# Reading a Nanobody Interface, One Change at a Time

The target is an HTH arsR-type domain-containing protein from unclassified Bdellovibrionales, and the chain shown may be only one domain of it. Proteins of the ArsR family are typically DNA-binding transcription regulators.

Target: MVTNKNKYNCCSESSSDDIAAVRAADAELATLAKALGHPVRVHILRVLSQKQSCICGEIVEHVDGLAQSTVSQHLKILKEAGLIRGEIEGTSVCYCINLNGLKRLRVLISNV

The binder is a nanobody, a single antibody domain that reaches its target mainly through three loops, CDR1, CDR2 and CDR3. Residues are numbered sequentially along each chain.

Starting design: EVQLVESGGGLVQAGGSLRLSCVASGISVDDNILAWYRQPPGNERDWVATIGKFATAYADSVKGRFTVSRDNAKNTLYLQMNSLEPEDTATYYCWDLINKIWGQGTLVTVSS

A model of the two together, with the target as the first chain:
């Protein structure tokens, strides 16, 4: 009597934990995608990506046609998602692209 | 260059506890998506747990017994294993989901 030694059973038995592992990555991707899901935030990322250094001081001066309070709100969202970094230098905040955050987004999307 | 080095494996009696470490270099553990996998003797590698910036997930077989965590100051990923069973005997691997790098593994043997 031979049961469950067929290679077809091996493939079907791996799906539950594989799905759970994928769902953890899905939560990470969903958080990044939500943070990216606004045209102003995409524009901010583009501006920061084009700089070779961080932007210190009032970032609104580098982003067309946006109110300062609106830009600050978007920067917080991007920073909390890990797509940008923000550090205080004296009385100013400097914002930099987080290249590792962009890599996480690219890799997670490519795995869909 | 990303490197992951596991340690803390050994022989432990059933019902016991063990904490595994995975020391990272070339990445920050708090800005990545890391996982534990295990390979029981003569079997395929099984997912154990994943920890990202926003989500943590566990395989059903280890829920409630194992806890994954990070220590940013030491750049180290941990796996706290409680209520160990002989079926937990395996080589445990740390994995970087983004850079697709495995550690060398650390052997855990749970005796009955």
């Amino acid at each position: 009597m031979v049961t469950n030694k067929n290679k077809y059973n091996c493939c079907s038995e791996s799906s539950s934990d594989d799905i759970a592992a994928v769902r953890a990555a899905d939560a990470e991707l969903a958080t990044l995608a939500k943070a990216l899901g606004h045209p102003v935030r995409v524009h901010i990322l583009r501006v920061l990506s084009q700089k070779q250094s961080c932007i210190c001081g009032e970032i609104v001066e580098h982003v067309d046609g946006l109110a300062q309070s609106t830009v600050s709100q978007h920067l917080k969202i991007l920073k909390e998602a890990g797509l940008i970094r923000g550090e205080i230098e004296g009385t100013s905040v400097c914002y930099c692209i987080n290249l590792n955050g962009l890599k996480r987004l690219r890799v997670l999307i490519s795995n869909v | 260059e990303v490197q992951l080095v596991e340690s803390g494996g050994g022989l432990v009696q059933a019902g016991g506890s063990l904490r595994l470490s995975c020391v990272a270099s070339g990445i920050s553990v708090d800005d990545n998506i890391l996982a534990w996998y295990r390979q029981p003797p003569g079997n395929e590698r099984d997912w154990v747990a994943t920890i990202g910036k926003f989500a943590t997930a566990y395989a059903d077989s280890v829920k409630g017994r194992f806890t994954v965590s990070r220590d940013n100051a030491k750049n180290t990923l941990y796996l706290q294993m409680n209520s160990l069973e002989p079926e937990d005997t395996a080589t445990y691997y740390c994995w970087d989901l983004i850079n697709k790098i495995w550690g060398q593994g650390t052997l855990v043997t749970v005796s009955s």

Nothing here is measured: the structures are computed, and each change is judged by how favorably a model rates the resulting interface.

How does the starting design sit? It lies mostly against target helices. In CDR1, D31 hydrogen-bonds to the target's N98 and N100 and forms a salt bridge with its R104, while I33 packs against E28, R104 and L108. In CDR2, K53, F54 and A55 make backbone hydrogen bonds to the target's E28, and T50 packs on A24. In CDR3, I98 rests on K103, R104 and V107, and N99 hydrogen-bonds to K103. From the framework, W47 covers D17, A20 and A21. This is the first working design, and each mutant is compared with the working design of its moment.

## 1. I33V and F54Y

What happens when I33 in CDR1 becomes the slightly smaller valine, while F54 in CDR2 gains a hydroxyl as tyrosine?

Prediction: the double mutant is predicted to bind much more weakly, so the working design stays. I33 packs on the target's E28, R104 and L108; V33 keeps only E28. Y54 still packs on E28 and T31 and adds a hydrogen bond to the backbone of E80, but loses A81. The shorter side chain at 33 probably fills less of the nonpolar contact, though the pair cannot tell us how much each change matters.

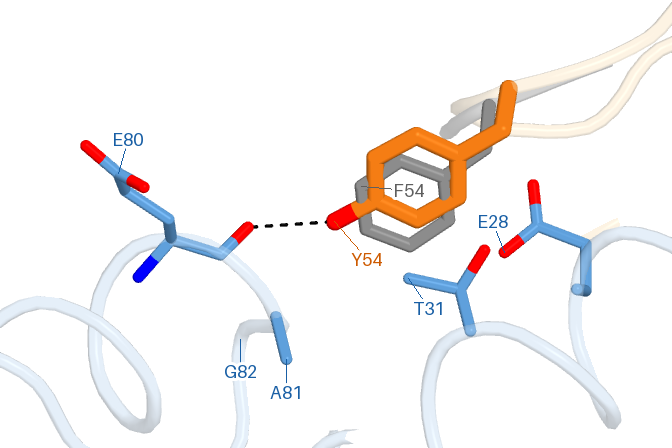
Close-up of F54Y, with the old side chain in gray, the new one in orange, and the target's E28, T31, E80, A81 and G82 in blue. Throughout, dashed lines are the polar contacts of just the one model drawn; the text goes by what most predictions agree on, which may be fewer bonds.

## 2. T50L and L97Y

Now T50 in CDR2 becomes leucine and L97 in CDR3 becomes tyrosine. Does the interface gain from more bulk in one loop and an aromatic ring in the other?

Prediction: yes, the modelled interface improves, and both changes enter the working design. Y97 packs on the target's V107 and L108 and hydrogen-bonds to N111, where L97 made only slight contact. L50 touches A24 only lightly, although neighboring A55 now packs there. Tyrosine likely suits this spot because it offers both a ring and a polar group, but the two changes arrive together and share the credit.

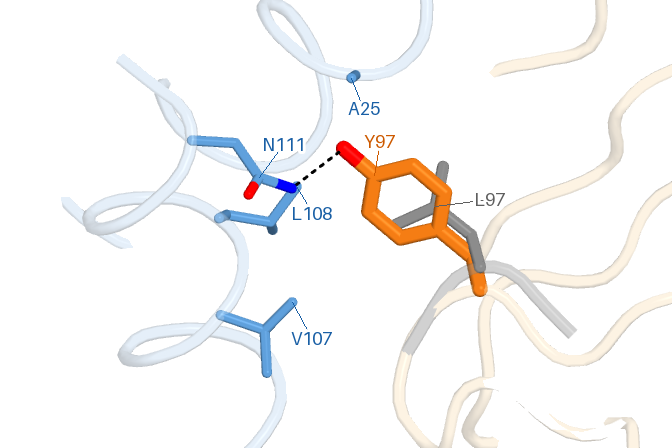
Close-up of L97Y with the target's A25, V107, L108 and N111.

## 3. D31Q

D31 sits in CDR1 and carries a negative charge. Can glutamine, polar but neutral, stand in for it?

Prediction: predicted binding is weaker, and the working design is unchanged. D31 hydrogen-bonds to the target's N98 and N100 and forms a salt bridge with R104. Q31 only grazes G82, N98 and R104. The likely reason is the missing negative charge opposite the positive R104.

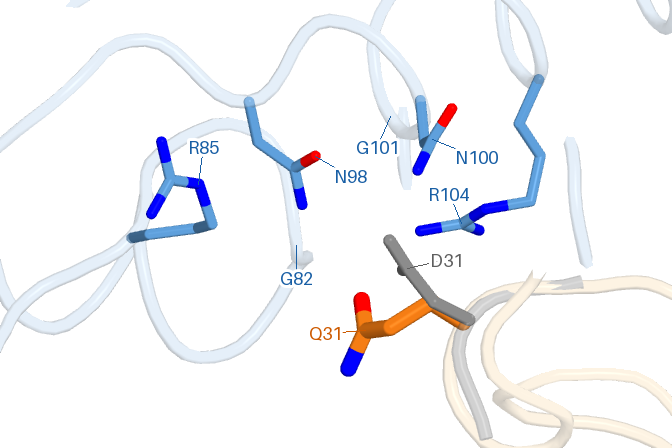
Close-up of D31Q with the target's G82, R85, N98, N100, G101 and R104.

## 4. I98A

In CDR3, I98 is cut back to alanine. How much does that side chain's size matter?

Prediction: a great deal, for predicted affinity falls sharply and the change is not kept. I98 packs on the target's K103, R104 and V107, while A98 reaches only V107. The D31 salt bridge with R104 also disappears from the model, despite a few new contacts elsewhere. Alanine is probably too small to cover this patch.

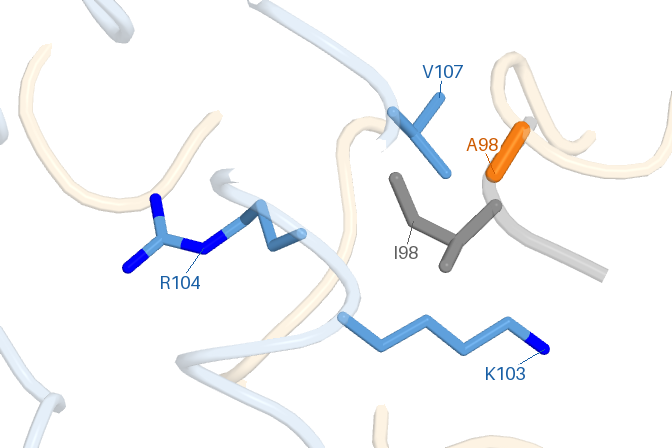
Close-up of I98A with the target's K103, R104 and V107.

## 5. D31L and G52N

What if D31 in CDR1 becomes greasy leucine while G52 in CDR2 gains a side chain as asparagine?

Prediction: this mutant is strongly disfavored by the calculation, and the working design carries on. The model cannot place the altered binder with confidence, so there are no new contacts to interpret. What is at stake is clear from the old ones: D31 holds N98, N100 and R104 of the target, and G52 lies lightly against E28. Leucine cannot replace the charge at 31, but the blame cannot be divided between the two changes.

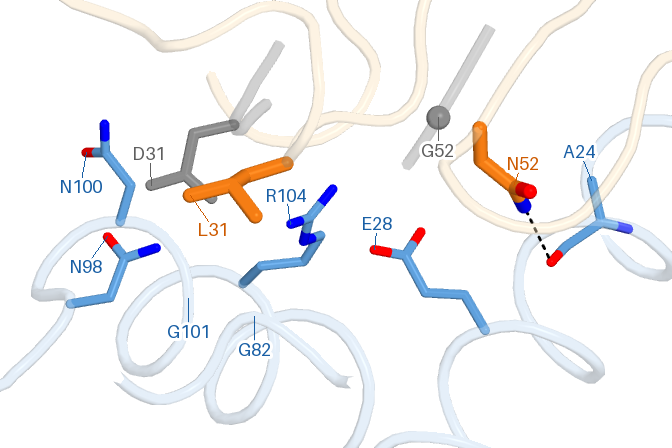
Close-up of D31L and G52N with the target's A24, E28, G82, N98, N100, G101 and R104.

## 6. D31Y and A55L

Here D31 becomes tyrosine and, in CDR2, small A55 becomes leucine. Could two larger side chains make up for the lost charge?

Prediction: the modelled interface deteriorates badly, and neither change is carried forward. Again no reliable placement emerges, so the new side chains have no contacts we can trust. The old A55 packs on the target's A24 and makes a backbone hydrogen bond to E28; the old D31 pairs with R104. Tyrosine carries no negative charge for that arginine, yet the pair leaves open which change does more harm.

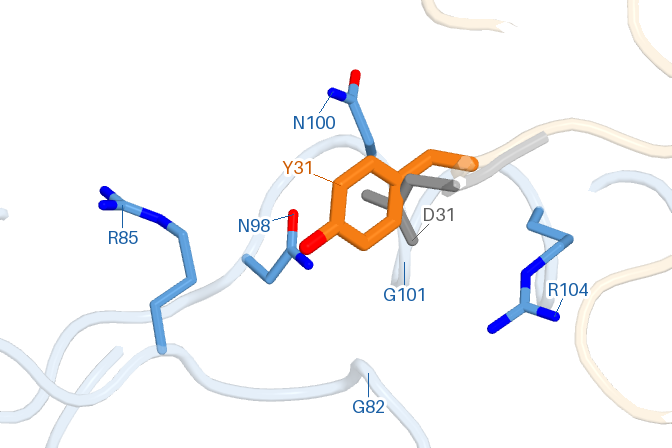
Close-up of D31Y from the double mutant, with the target's G82, R85, N98, N100, G101 and R104.

## 7. D31Y

Take the tyrosine at position 31 by itself. How does it fare without a partner?

Prediction: it is predicted to bind much more weakly, so D31 remains in the working design. Y31 does find something to do, packing on the target's N98 and N100, but the hydrogen bonds and the salt bridge with R104 are gone. Y97 also loses its packing on L108. Aromatic contact seems a poor substitute for a negative charge here.

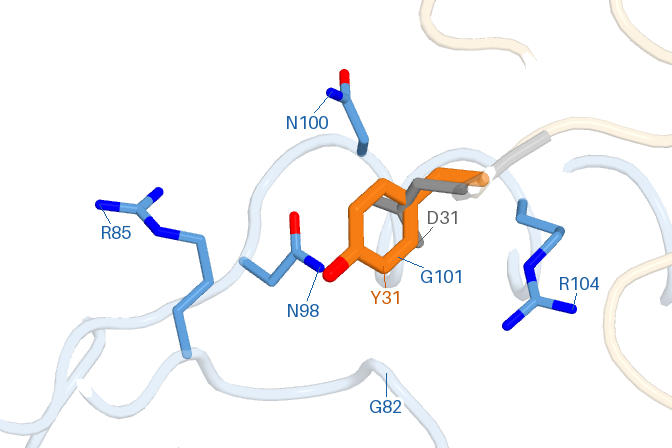
Close-up of D31Y alone, with the target's G82, R85, N98, N100, G101 and R104.

## 8. G52T

G52 in CDR2 has no side chain at all. What does threonine bring?

Prediction: predicted binding is far weaker, and glycine stays. Curiously, T52 gains a hydrogen bond to the target's E28 and packs on it, where G52 barely made contact. In exchange, I33 no longer packs on E28 and A55 loses its backbone hydrogen bond there. The added bulk may crowd out neighboring contacts.

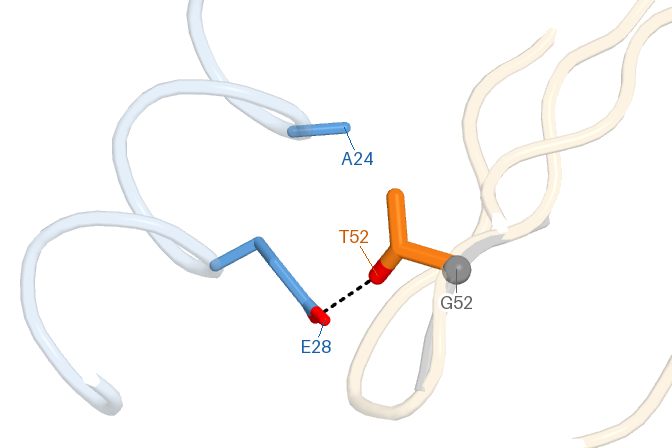
Close-up of G52T with the target's A24 and E28.

## 9. K100H

K100 lies toward the end of CDR3. Does it matter if lysine becomes histidine?

Prediction: hardly, since predicted affinity stays about level, and the working design is kept as it is. K100 only brushes the target's V107 and N111, and H100 makes no steady contact. Nearby, W102 picks up packing on V2. A side chain that contributes little can probably be exchanged at little cost.

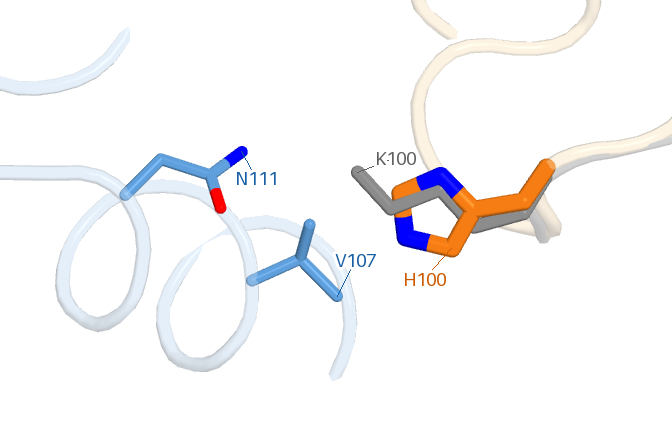
Close-up of K100H with the target's V107 and N111.

## 10. G52S

Back to G52, now with serine, among the smallest of side chains. Is a light touch tolerated?

Prediction: no, this mutant is heavily disfavored by the calculation and is set aside. S52 makes a hydrogen bond to the target's E28, but F54 and A55 both lose their backbone hydrogen bonds to that same residue, and A55 leaves A24. Even a small side chain appears to disturb the loop's existing hold on E28.

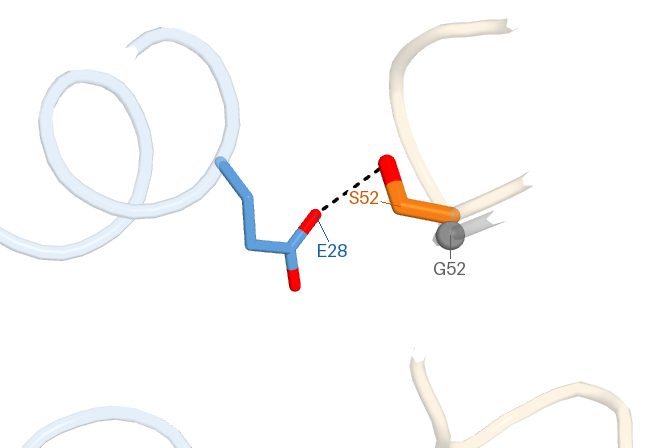
Close-up of G52S with the target's E28.

## 11. N32Y and K53S

N32 in CDR1 becomes tyrosine, and K53 in CDR2 becomes short, neutral serine. Do the two loops gain together?

Prediction: they do not; the modelled interface is much worse, and both changes are dropped. On paper the new contacts look good: Y32 packs on and hydrogen-bonds to the target's N100, and S53 hydrogen-bonds to R104 while keeping its backbone bond to E28. But D31 loses its salt bridge with R104. That loss may outweigh the gains, though the contacts do not show which change causes it.

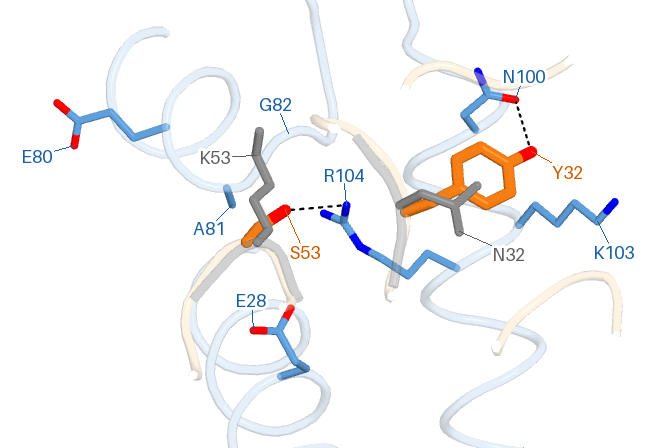
Close-up of K53S and N32Y with the target's E28, E80, A81, G82, N100, K103 and R104.

## 12. A55L

Consider A55L without any change at 31. Does a bigger nonpolar side chain help this part of CDR2?

Prediction: predicted binding is weaker, so A55 is retained. This is puzzling, because L55 keeps the packing on the target's A24 and the backbone hydrogen bond to E28, and adds packing on A27 and E28. The contacts do not explain the drop. One possibility is that leucine is simply too bulky for a tight spot.

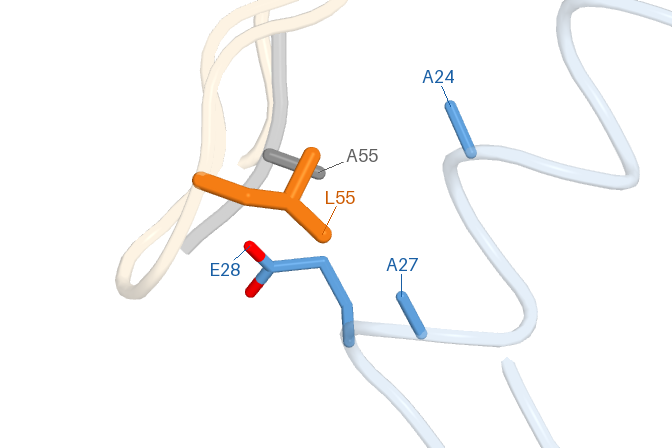
Close-up of A55L with the target's A24, A27 and E28.

## 13. I33R

I33 returns, this time exchanged for long, positively charged arginine. Can CDR1 accept a charge here?

Prediction: predicted affinity falls steeply, and isoleucine stays. The model finds no dependable arrangement for R33, so only the old contacts can guide us: I33 packs on the target's E28, R104 and L108. A positive charge close to R104 is likely unwelcome, and it gives up nonpolar packing as well.

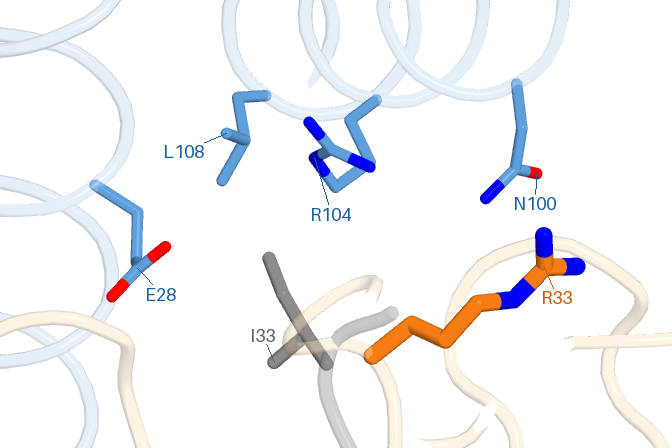
Close-up of I33R, laid onto the earlier design's pose, with the target's E28, N100, R104 and L108.

## 14. K53L

K53 in CDR2 is tried as leucine, with N32 left alone. What does losing the positive charge do?

Prediction: this mutant is favored by the calculation, and K53L joins the working design. K53 makes a backbone hydrogen bond to the target's E28 and packs on G82. L53 keeps the backbone bond and packs on R104 instead. An uncharged, nonpolar side chain probably sits more easily beside a positive arginine than lysine does.

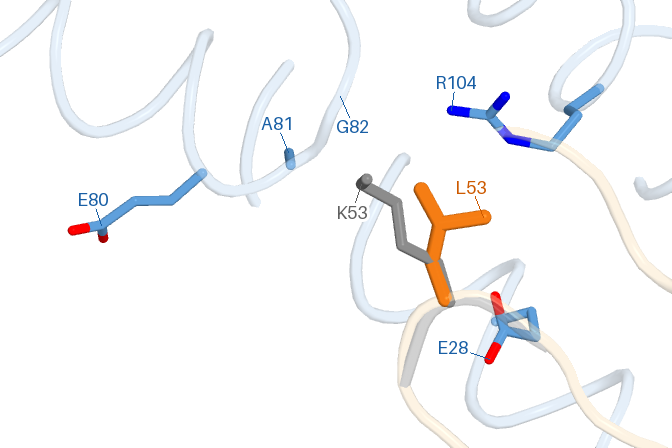
Close-up of K53L with the target's E28, E80, A81, G82 and R104.

## 15. G52R

G52 lies close to the target's acidic E28. Might arginine exploit that?

Prediction: apparently not, as it is predicted to bind much more weakly, and the working design holds. The opposite charges look promising, yet no trustworthy placement comes out of the model, so no salt bridge can be claimed. The likely obstacle is size, at a position that has room only for glycine.

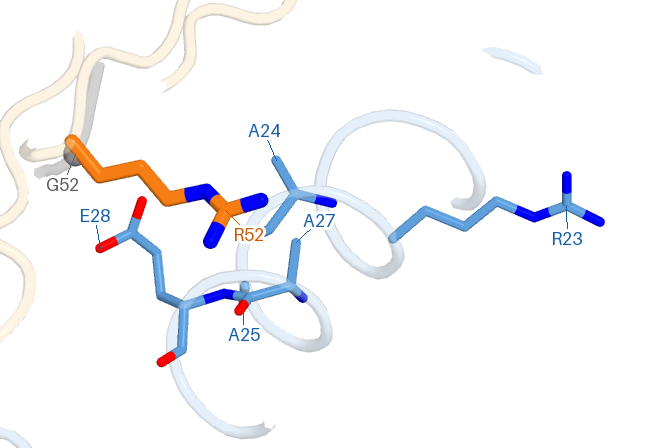
Close-up of G52R, laid onto the earlier design's pose, with the target's R23, A24, A25, A27 and E28.

## 16. L50T

What if L50 in CDR2 goes back to the original threonine, with everything else in the working design kept?

Prediction: the modelled interface deteriorates, so L50 stays. The contacts point the other way: T50 packs on the target's A24, while L50 only skims A21 and A24. They do not account for the result, though leucine's more nonpolar character may suit these alanines.

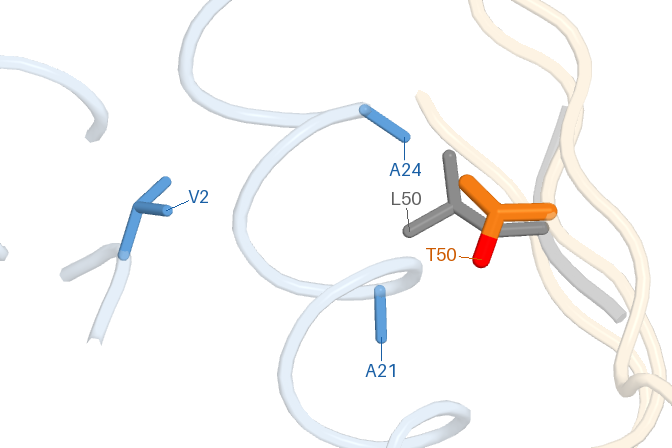
Close-up of L50T with the target's V2, A21 and A24.

## 17. D31R

At position 31, what follows from reversing the charge, aspartate to arginine?

Prediction: predicted binding is far weaker, and D31 is kept. R31 packs on the target's G82 and makes a backbone hydrogen bond to R104, but the salt bridge is gone. I33 and L53 both lose their packing on R104, and D60 its hydrogen bond to S16. Two positive charges probably repel where opposite ones attracted.

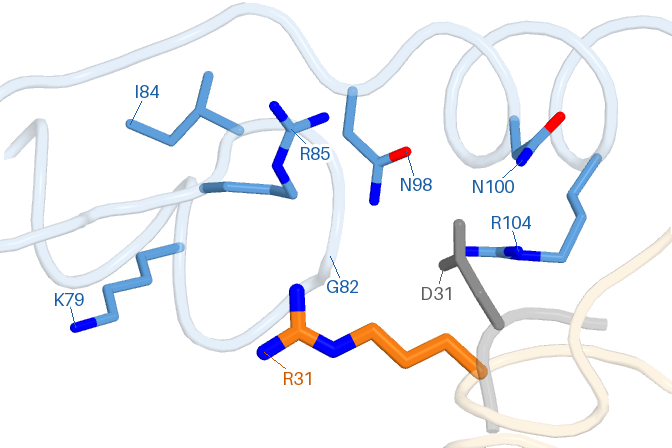
Close-up of D31R with the target's K79, G82, I84, R85, N98, N100 and R104.

## 18. I98V

I98 in CDR3 is trimmed again, only as far as valine. Is that still enough side chain?

Prediction: it seems so, because predicted affinity is essentially unchanged, though with no gain the working design keeps I98. V98 still packs on the target's K103 and R104 but lets go of V107, and N32 gains a hydrogen bond to N100. Valine probably retains enough nonpolar bulk to serve.

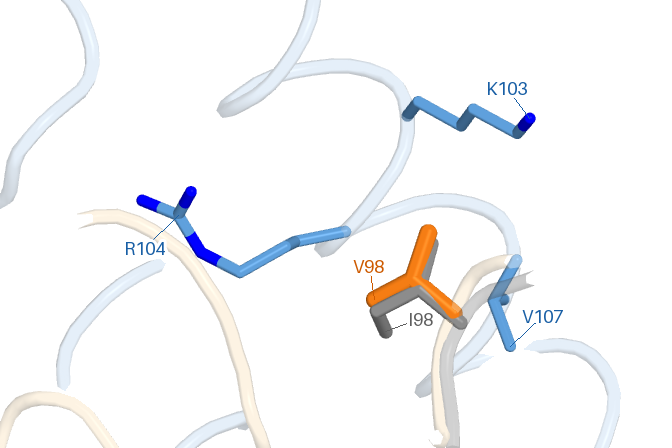
Close-up of I98V with the target's K103, R104 and V107.

## 19. L50I

Finally, L50 becomes isoleucine, equal in size but different in shape. Does the shape matter?

Prediction: little, since the modelled interface neither improves nor deteriorates noticeably, and L50 remains. I50 lightly touches the target's A24, much as L50 does, and A57 gains packing on A20. The two side chains are similarly nonpolar, which is probably why they are interchangeable here.

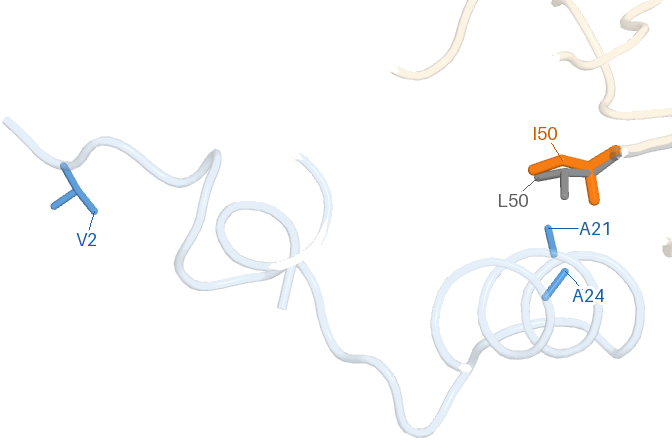
Close-up of L50I with the target's V2, A21 and A24.

## What this target wants from a binder

The best design overall is the working design that K53L completes. It differs from the start by T50L, K53L and L97Y, and it is predicted to bind more tightly, with moderate confidence in its modelled interface.

Final design: EVQLVESGGGLVQAGGSLRLSCVASGISVDDNILAWYRQPPGNERDWVALIGLFATAYADSVKGRFTVSRDNAKNTLYLQMNSLEPEDTATYYCWDYINKIWGQGTLVTVSS

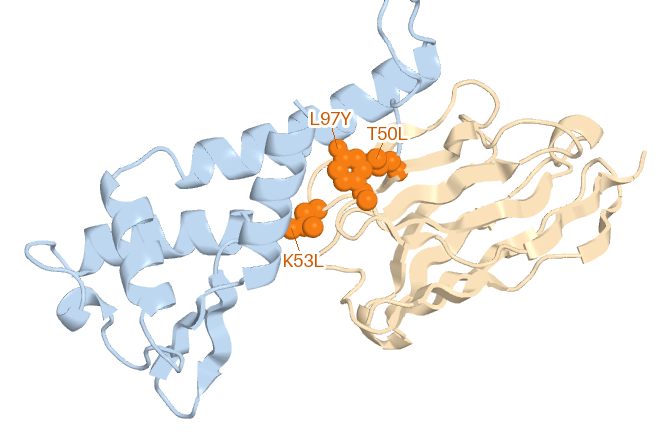
The whole final complex, with the target in pale blue, the binder in pale orange, and the side chains that differ from the start as orange spheres.

The predictions favor a negative charge at position 31, facing the target's R104 and flanked by N98 and N100. Neutral, aromatic and positive replacements all lose, glutamine less severely than tyrosine or arginine.

Around that charge, they favor nonpolar side chains. Position 33 appears to want isoleucine against E28, R104 and L108; arginine fares badly, while the evidence against valine is clouded by F54Y. Position 98 needs isoleucine or valine over K103 and R104, as alanine is too small. At 53, leucine beside R104 is preferred to lysine; serine was tried only together with N32Y. Position 50 does better with leucine or isoleucine than with threonine. Tyrosine at 97, reaching V107, L108 and N111, looks useful, but it was never tested apart from T50L.

Near E28, the advice is restraint. Glycine at 52 is favored over every replacement tried, even those that gain a hydrogen bond, and alanine at 55 is favored over leucine. Position 100 seems free to vary, at least to histidine.

The broader lesson is that a new contact is not automatically a gain. What the predictions reward is keeping the D31 and E28 anchors intact, placing nonpolar side chains around them, and avoiding added positive charge near R104 or added bulk at 52 and 55.